Nanobody variants against a yippee-like protein

Target, protein yippee-like from vascular plants (Tracheophyta): MGQIIQEYLSGNRIYCCSNCHAHAADHEEVVSKQFHGRYGRAYLFNKVVNVFLGPKEERNLITGLHTVNDIYCICCQQVLGWKYDTAYEEREKYKEGKFIIEKKKMTKENW

Starting nanobody: EVQLLESGGGLVQPGGSLRLSCAASGFTADYAHMSWVRQAPGKGPEWVSGIRSSSGDTYYARSVKGRFTISRDNSKNTLYLQMNSLRAEDTAVYYCARLDFTKNKRLPPKRKIYRGQGTLVTVSS

Here is the predicted structure of the unmutated complex.
Amino acid sequence: MGQIIQEYLSGNRIYCCSNCHAHAADHEEVVSKQFHGRYGRAYLFNKVVNVFLGPKEERNLITGLHTVNDIYCICCQQVLGWKYDTAYEEREKYKEGKFIIEKKKMTKENW
Amino acid sequence: EVQLLESGGGLVQPGGSLRLSCAASGFTADYAHMSWVRQAPGKGPEWVSGIRSSSGDTYYARSVKGRFTISRDNSKNTLYLQMNSLRAEDTAVYYCARLDFTKNKRLPPKRKIYRGQGTLVTVSS
Repeated sequence: MGQIIQEYLSGNRIYCCSNCHAHAADHEEVVSKQFHGRYGRAYLFNKVVNVFLGPKEERNLITGLHTVNDIYCICCQQVLGWKYDTAYEEREKYKEGKFIIEKKKMTKENW
Repeated sequence: EVQLLESGGGLVQPGGSLRLSCAASGFTADYAHMSWVRQAPGKGPEWVSGIRSSSGDTYYARSVKGRFTISRDNSKNTLYLQMNSLRAEDTAVYYCARLDFTKNKRLPPKRKIYRGQGTLVTVSS
């Protein structure tokens, strides 16, 4: 059990929750912009802030079986995307521990 | 019938303390994320603190770090916010909010958001 304090990122290019503008990720953490979520393009990030995880779920994705958790903004509870917990196909294991944020769920903070 | 009933608000001097309560009834969700949100006169809503029932993890806005403590009594289905070292800028209506998740093996988890009527906290000098 931990105490998590809302974080404010210090980089020049910050993505924020589209609903409440809480900081979500530094642009430098983008791994790939070539992902898709339910409603269009999504970005894969090494690290995100100010989220909490929903229940763990198994999903049969086009790339194989994965276990994921949806991620929610801690401030407004908007669902932002998901965290890859386990990828069962070896080629997909690079995703483990990484985060998807859907493009429509984020905005740029003044850049 | 689902209810969230806040209490414990009032008038307090700067530096004082208050403990807010939120009694929950009628909920059957597998998981919950519970939170306090406040709204000062003429301002938009501001999230204050949250707690995840499954892990016990607590979350705080920077503005209340070290002064407020969120907790839950599982046996009473009650959420608390202990507010210490109160300041004039803490004056607001405080709302208890709850996001429930219900597992569905065939579908994504259903989610539902609930909010109480609020309790007024006034910090005056």

The site spans the target's N-terminal segment, Gly2 to Tyr8, and a strand-and-loop surface that includes its Phe52, Pro55, Tyr72, Ile74 and Gln77. Binder Thr58 and Tyr60 pair with the N-terminal backbone, while all three binding loops (CDR1, CDR2 and CDR3) meet the second surface. Numbering runs sequentially along each chain and follows no antibody scheme.

All structures and effects come from computed predictions, not measurements. Each design edits the parent sequence, meaning the best binder up to that point, and replaces it only by ranking higher.

Design 1. The variant with valine in place of Phe101 and glycine in place of Pro109 is predicted to bind far less tightly than the parent sequence. In the parent, these CDR3 residues rest on target Pro55 and Tyr72, and on Glu57, respectively. The variant cannot be placed reliably, and either lost bulk or a looser loop could be responsible.

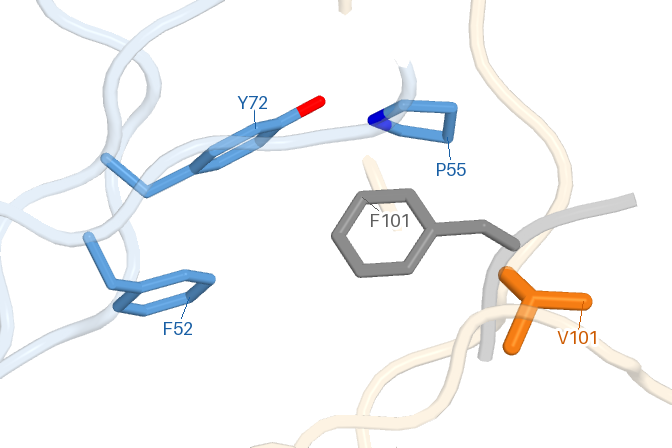
Valine (orange) in place of Phe101 (gray), overlaid on the parent pose, with target Phe52, Pro55 and Tyr72 (blue). Each close-up shows one of several predicted models, with close polar atoms joined by dashes; the text goes by what most predictions agree on, which may be fewer bonds.

Design 2. With isoleucine in place of Phe101, predicted recognition of the target is far poorer. No dependable binding geometry emerges. Since isoleucine is also hydrophobic, this parent appears to need the size or flat shape of the ring against target Pro55 and Tyr72.

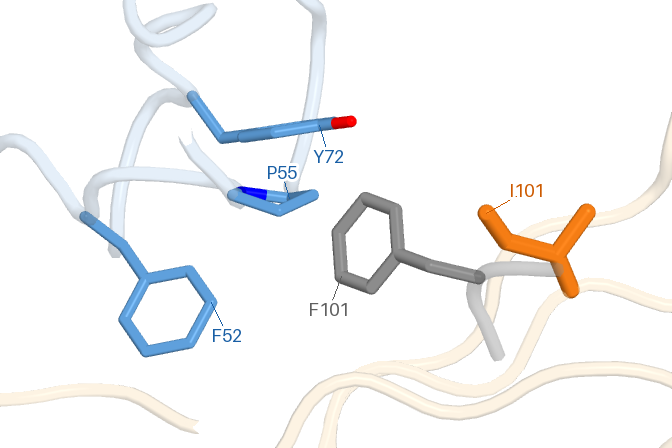
Isoleucine in place of Phe101, with target Phe52, Pro55 and Tyr72.

Design 3. With methionine in place of Ser55 and phenylalanine in place of Leu99, computed affinity stands far below that of the parent sequence. Ser55 in CDR2 only grazes target Met1, whereas Leu99 in CDR3 sits among target Phe52, Tyr72 and Gln77. A ring may crowd that space, but the pose is uncertain and neither edit is tested alone.

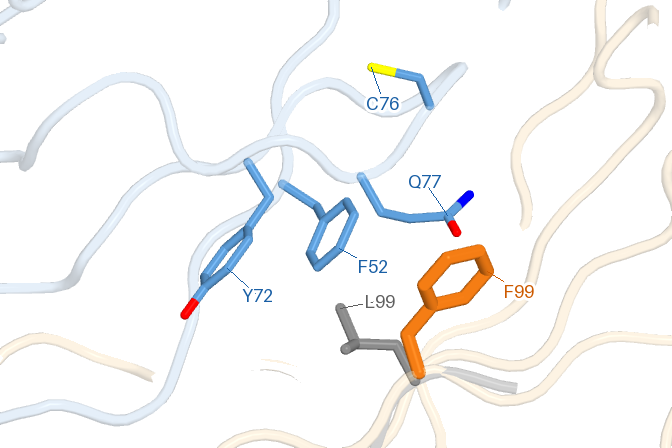
Phenylalanine in place of Leu99, overlaid on the parent pose, with target Phe52, Tyr72 and Gln77.

Design 4. The variant with methionine in place of Phe101 and lysine in place of Pro109 is expected to bind far less tightly than the parent sequence. Flexible chains replace the rings that meet target Pro55, Tyr72 and Glu57. Lysine could in principle pair with that glutamate, but no reliable pose supports this.

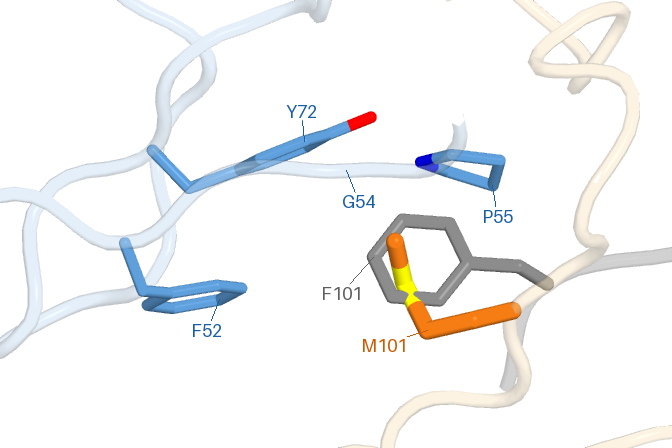
Methionine in place of Phe101, overlaid on the parent pose, with target Phe52, Pro55 and Tyr72.

Design 5. With phenylalanine in place of Arg111, modelled recognition is far poorer. The CDR3 arginine lies against target Tyr72, and the variant's contacts cannot be assigned with confidence. A bulky, rigid ring may fit badly here despite having an aromatic neighbor.

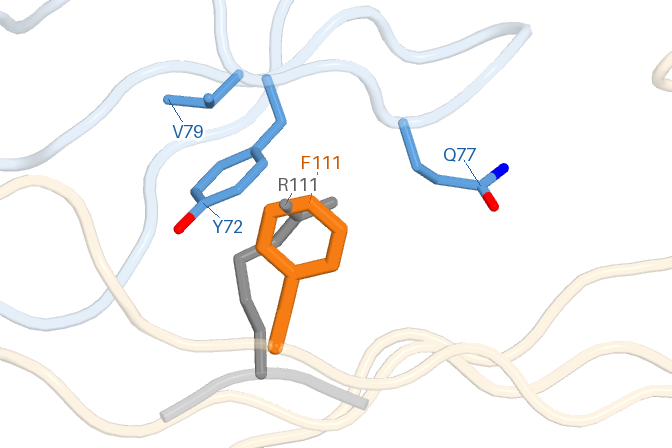
Phenylalanine in place of Arg111, overlaid on the parent pose, with target Tyr72, Gln77 and Val79.

Design 6. With valine in place of Arg52, predicted affinity stands far above that of the parent sequence. The CDR2 arginine hydrogen-bonds to the backbone of target Leu53 and Gly54, whereas valine lies against target Phe52. Binder His33 also gains contact with target Gln77, and binder Pro109 leaves target Glu57. Removing a long, charged chain beside a hydrophobic patch plausibly outweighs the lost hydrogen bonds. The edit is carried forward.

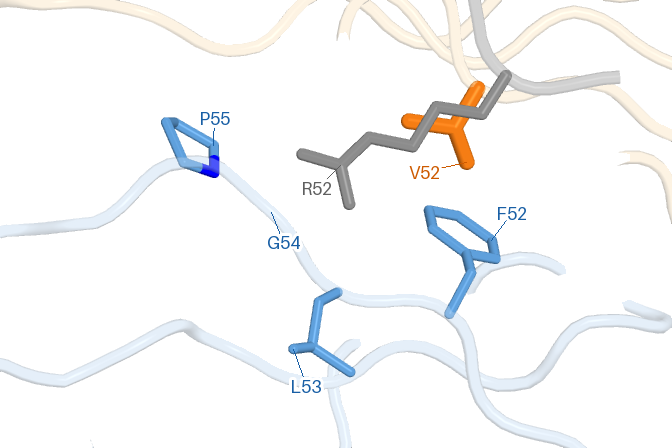
Valine in place of Arg52, with target Phe52, Leu53, Gly54 and Pro55.

Design 7. The variant with phenylalanine in place of Tyr31 and arginine in place of Phe101 is predicted to bind far less tightly than the new parent sequence. Both original rings touch target Pro55, and Phe101 also meets target Phe52, Gly54 and Tyr72. A charge on this largely nonpolar surface may be costly, as may losing the CDR1 hydroxyl, but there is no trustworthy pose to distinguish them.

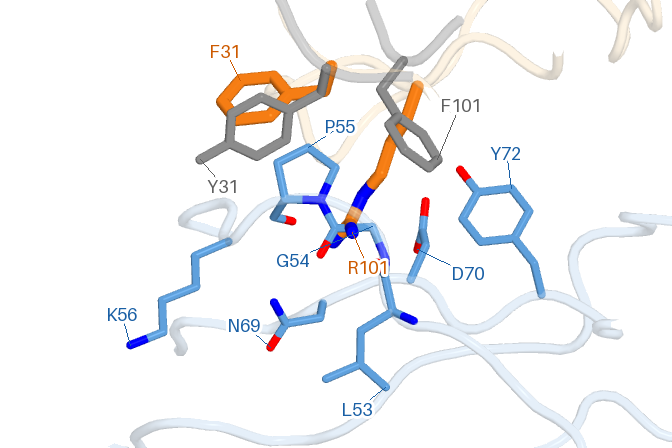
Phenylalanine in place of Tyr31 and arginine in place of Phe101, overlaid on the parent pose, with target Gly54, Pro55 and Tyr72.

Design 8. With leucine in place of Gly56 and tyrosine in place of Asp57, computed recognition is poorer. In CDR2, leucine makes a backbone hydrogen bond to target Gly2, which glycine only brushes. Tyrosine touches target Gly2 and Ile4 but lacks the aspartate's hydrogen bond to that glycine's backbone. This loss or the added bulk may explain the decline.

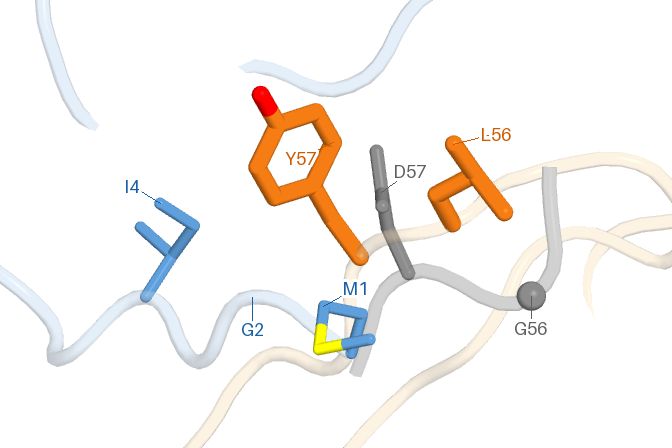
Leucine in place of Gly56 and tyrosine in place of Asp57, with target Met1, Gly2 and Ile4.

Design 9. With alanine in place of Tyr31 and asparagine in place of Asp57, expected affinity stands far below that of the parent sequence. Alanine gives up the ring's contact with target Pro55, while asparagine preserves the contacts with target Gly2 and Ile4. The missing ring is a likely cause, although the lost charge cannot be excluded.

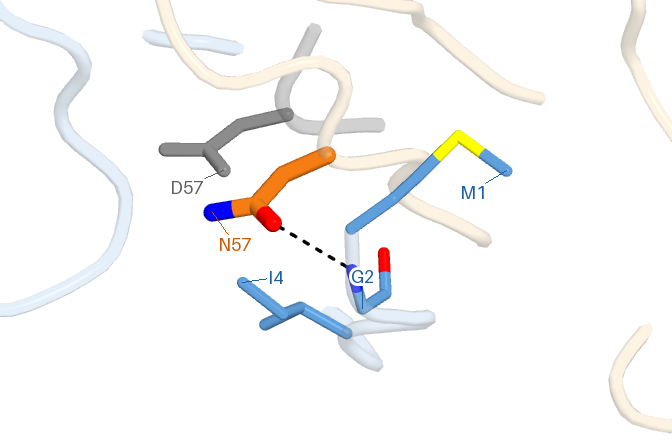
Asparagine in place of Asp57, with target Met1, Gly2 and Ile4.

Design 10. The variant with tyrosine in place of His33 and isoleucine in place of Phe101 is predicted to bind more tightly than the parent sequence. The CDR1 tyrosine retains target Phe52 and Gln77, and adds both packing and a backbone-directed hydrogen bond at target Ile74. Isoleucine retains target Pro55 and Tyr72 but not Phe52 or Gly54, and binder Lys103 now reaches target Pro55. The same isoleucine is very costly in design 2, so its effect seems to depend on context, here binder Val52 and Tyr33. Both edits are carried forward.

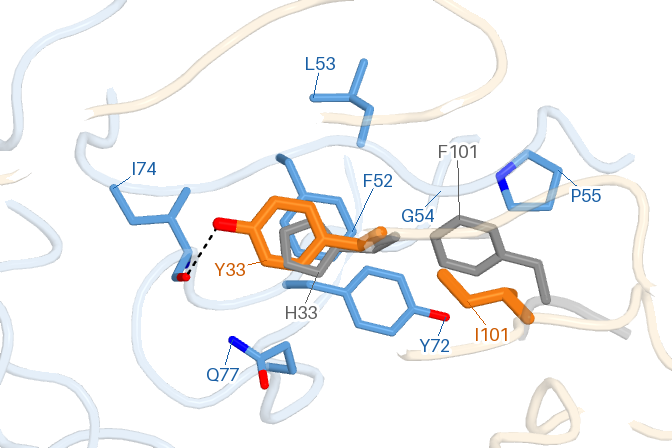
Tyrosine in place of His33 and isoleucine in place of Phe101, with target Phe52, Pro55, Tyr72, Ile74 and Gln77.

Design 11. With isoleucine in place of Val52 and lysine in place of Leu107, modelled recognition is essentially unchanged. Isoleucine meets target Phe52 as valine does, and CDR3 position 107 has no lasting contact in either form. Binder Arg111 gains a salt bridge to target Asp70 and a hydrogen bond to target Tyr72 without evident benefit.

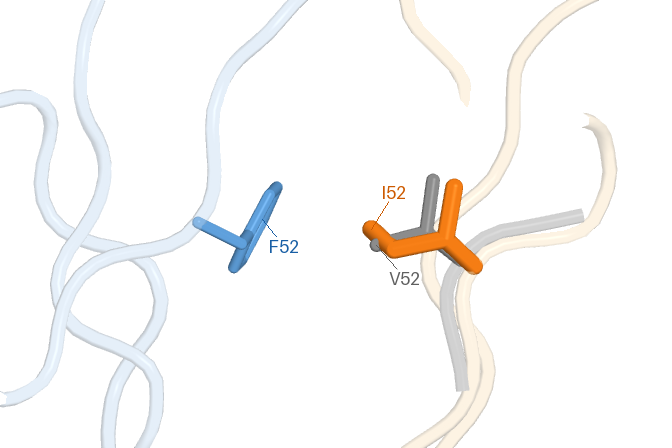
Isoleucine in place of Val52, with target Phe52.

Design 12. With methionine in place of Tyr33 and glycine in place of Arg111, computed affinity stands below that of the parent sequence. Methionine keeps target Phe52 but loses Ile74 and Gln77. Glycine forfeits the arginine's packing against target Tyr72 and Val79 and its hydrogen bond to the target Gln77 backbone. Thinning both sets of contacts at once may account for the drop.

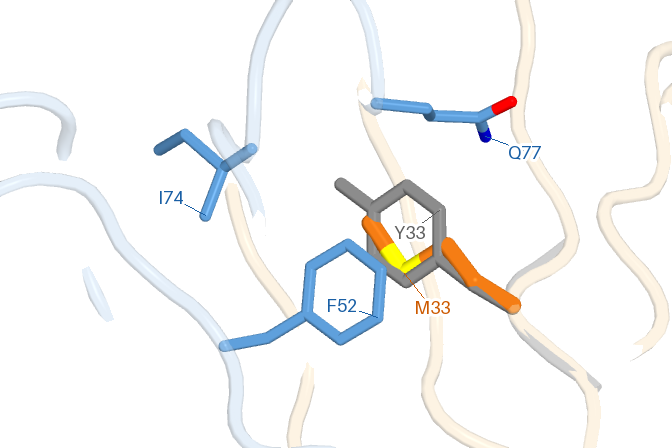
Methionine in place of Tyr33, with target Phe52, Ile74 and Gln77.

Design 13. The variant with only methionine in place of Tyr33 is expected to bind about as tightly as the parent sequence. Methionine again touches just target Phe52, but binder Leu99 joins it there and binder Arg111 forms a salt bridge with target Asp70, perhaps compensating. This points to Gly111 as the liability in design 12, at least alongside Met33.

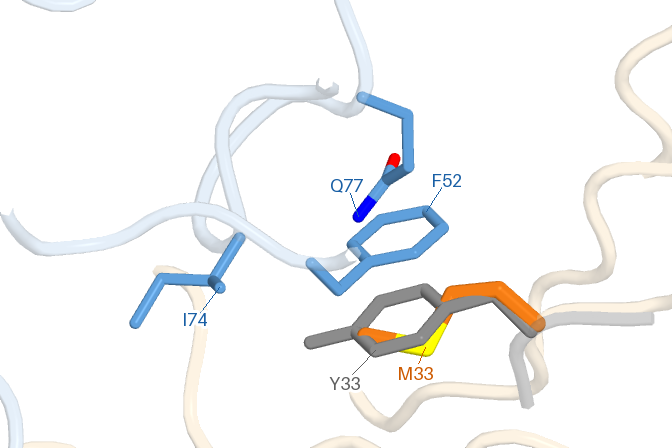
Methionine in place of Tyr33, shown with target Phe52, Ile74 and Gln77.

Design 14. With arginine in place of Tyr33 and serine in place of Asp57, predicted recognition is poorer. Arginine still engages target Phe52, Ile74 and Gln77, but serine loses the hydrogen bond to target Gly2, and binder Trp47 parts from target Gln6. Those losses, or a charge beside hydrophobic side chains, could be responsible.

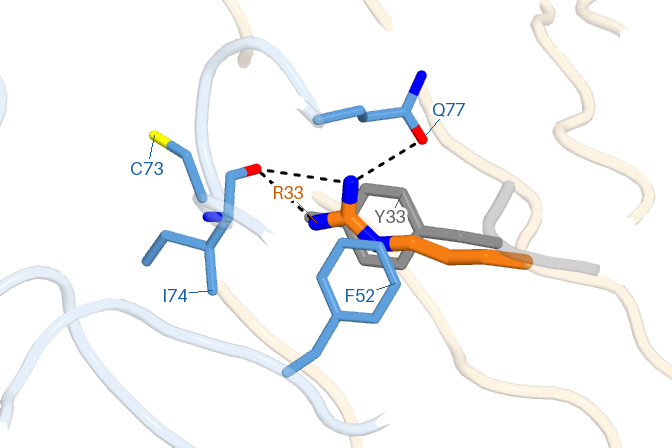
Arginine in place of Tyr33, with target Phe52, Ile74 and Gln77.

Design 15. With isoleucine in place of Thr58, modelled affinity stands level with that of the parent sequence. Backbone pairing with target Gly2 and Ile4 persists, while the side chain trades a hydrogen bond to target Gly2 for contact with Gln3. This CDR2 position appears to act mainly through its backbone.

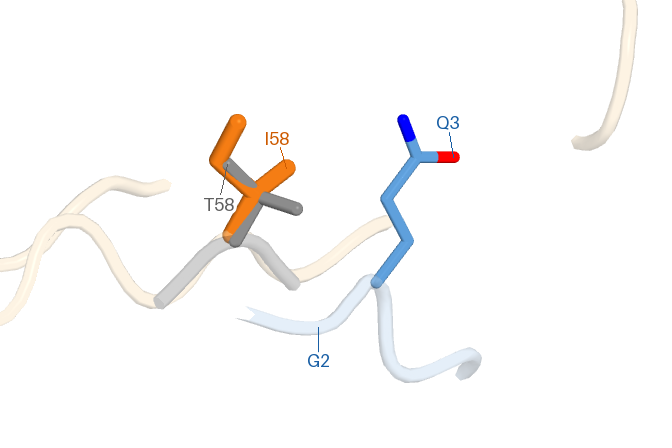
Isoleucine in place of Thr58, with target Gly2 and Gln3.

Design 16. The variant with serine in place of Val52 and proline in place of Arg111 is predicted to bind about as tightly as the parent sequence. Serine loses target Phe52 and proline only skims target Tyr72, although binder Leu99 picks up the phenylalanine. The gain in design 6 may therefore owe more to removing arginine than to adding valine. The contacts do not clearly explain why proline is tolerated here when glycine is not in design 12.

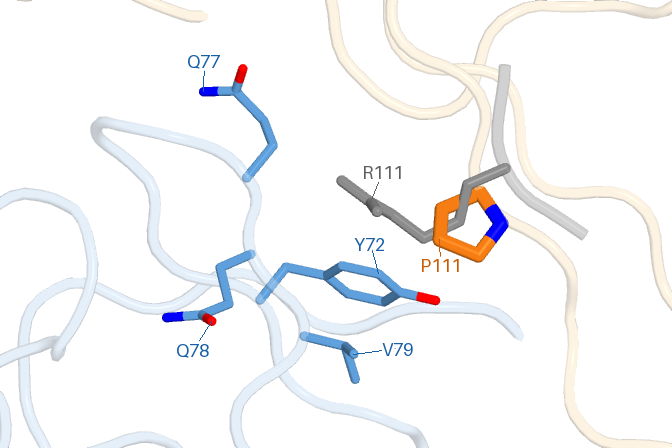
Proline in place of Arg111, with target Tyr72, Gln77 and Val79.

Design 17. With leucine in place of Val52 and valine in place of Tyr59, computed recognition is intact but no better. Leucine maintains the contact with target Phe52. The new valine in CDR2 loses that ring but holds target Ile4 and Ile74. Binder Leu99 again reaches target Phe52, which may offset the loss.

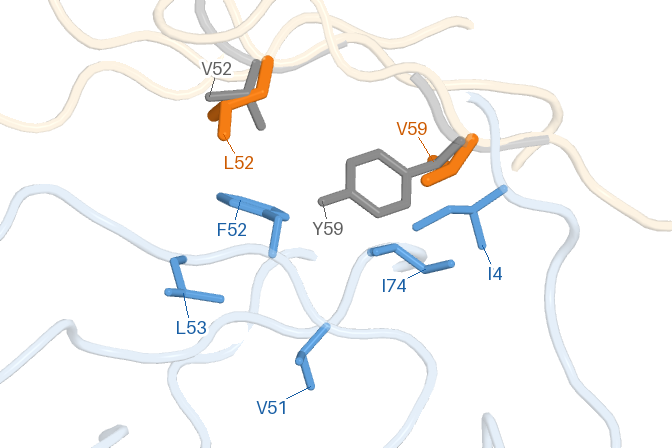
Leucine in place of Val52 and valine in place of Tyr59, with target Ile4, Phe52 and Ile74.

Design 18. With glutamate in place of Ser54 and arginine in place of Asn104, predicted affinity stands above that of the parent sequence. Neither position, in CDR2 and CDR3 respectively, touches the target consistently before or after, so their own contacts do not explain the gain. Binder Lys103 newly meets target Glu57, suggesting a loop adjustment or longer-range charge attraction. Both edits are carried forward, and neither can be credited alone.

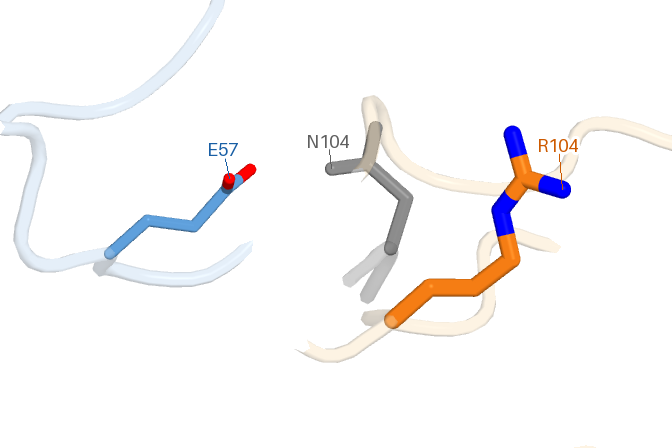
Arginine in place of Asn104, with target Glu57.

Design 19. The variant with methionine in place of Ile101 is expected to bind about as tightly as the parent sequence. Methionine keeps target Pro55 and Tyr72 and adds Phe52, with no clear advantage. The contrast with design 4 may reflect the intervening edits or the retention of binder Pro109.

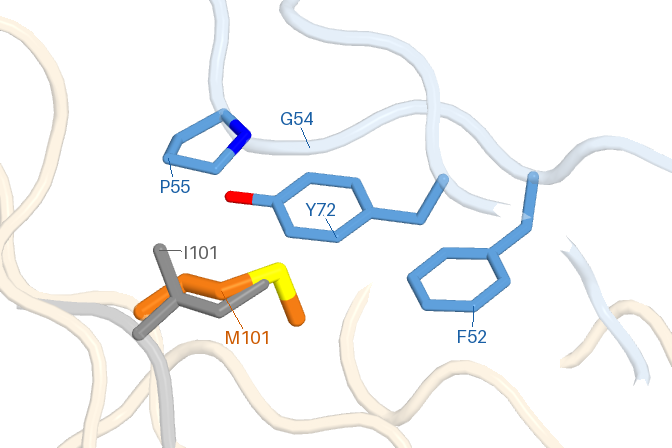
Methionine in place of Ile101, with target Phe52, Gly54, Pro55 and Tyr72.

Design 18 is the best overall, with a confidently modelled interface and predicted binding far stronger than at the start. It differs from the starting nanobody by carrying Tyr33, Val52, Glu54, Ile101 and Arg104.

Final sequence: EVQLLESGGGLVQPGGSLRLSCAASGFTADYAYMSWVRQAPGKGPEWVSGIVSESGDTYYARSVKGRFTISRDNSKNTLYLQMNSLRAEDTAVYYCARLDITKRKRLPPKRKIYRGQGTLVTVSS

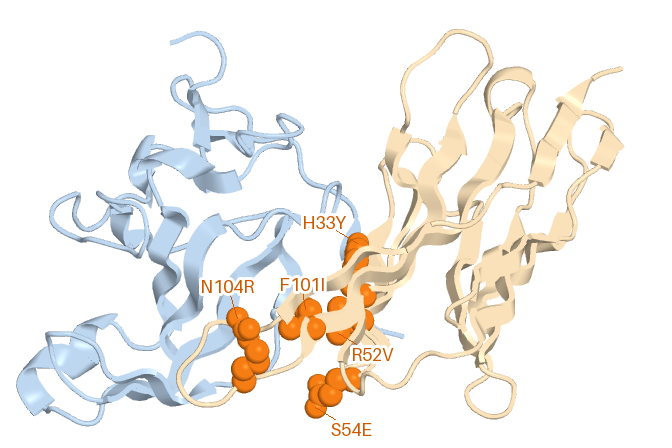
The whole final complex, with the target pale blue, the binder pale orange and side chains that differ from the start as orange spheres.

The predictions favor a binder that pairs with the target's N-terminal backbone through positions 58 and 60 and covers target Phe52, Pro55, Tyr72 and Ile74 with mostly uncharged side chains. Framework Trp47 lies against target Ile74 and Cys75, although neither it nor binder Tyr60 is varied. On the binder, the favored choices are tyrosine or methionine at 33, leucine at 99 and a hydrophobic residue at 101, where isoleucine or methionine suffices with Val52 and Tyr33 present. Valine is strongly preferred to arginine at 52, where isoleucine, leucine and serine are tolerated in paired edits, as is valine at 59. Glu54 and Arg104 help as a pair without steady contacts of their own.

The predictions argue against arginine at binder position 52, phenylalanine at 111, and glycine at 111 alongside Met33. More tentatively, because the evidence comes from paired edits, they disfavor arginine at 33 or 101, phenylalanine at 99, and replacing Tyr31, Asp57 or Pro109.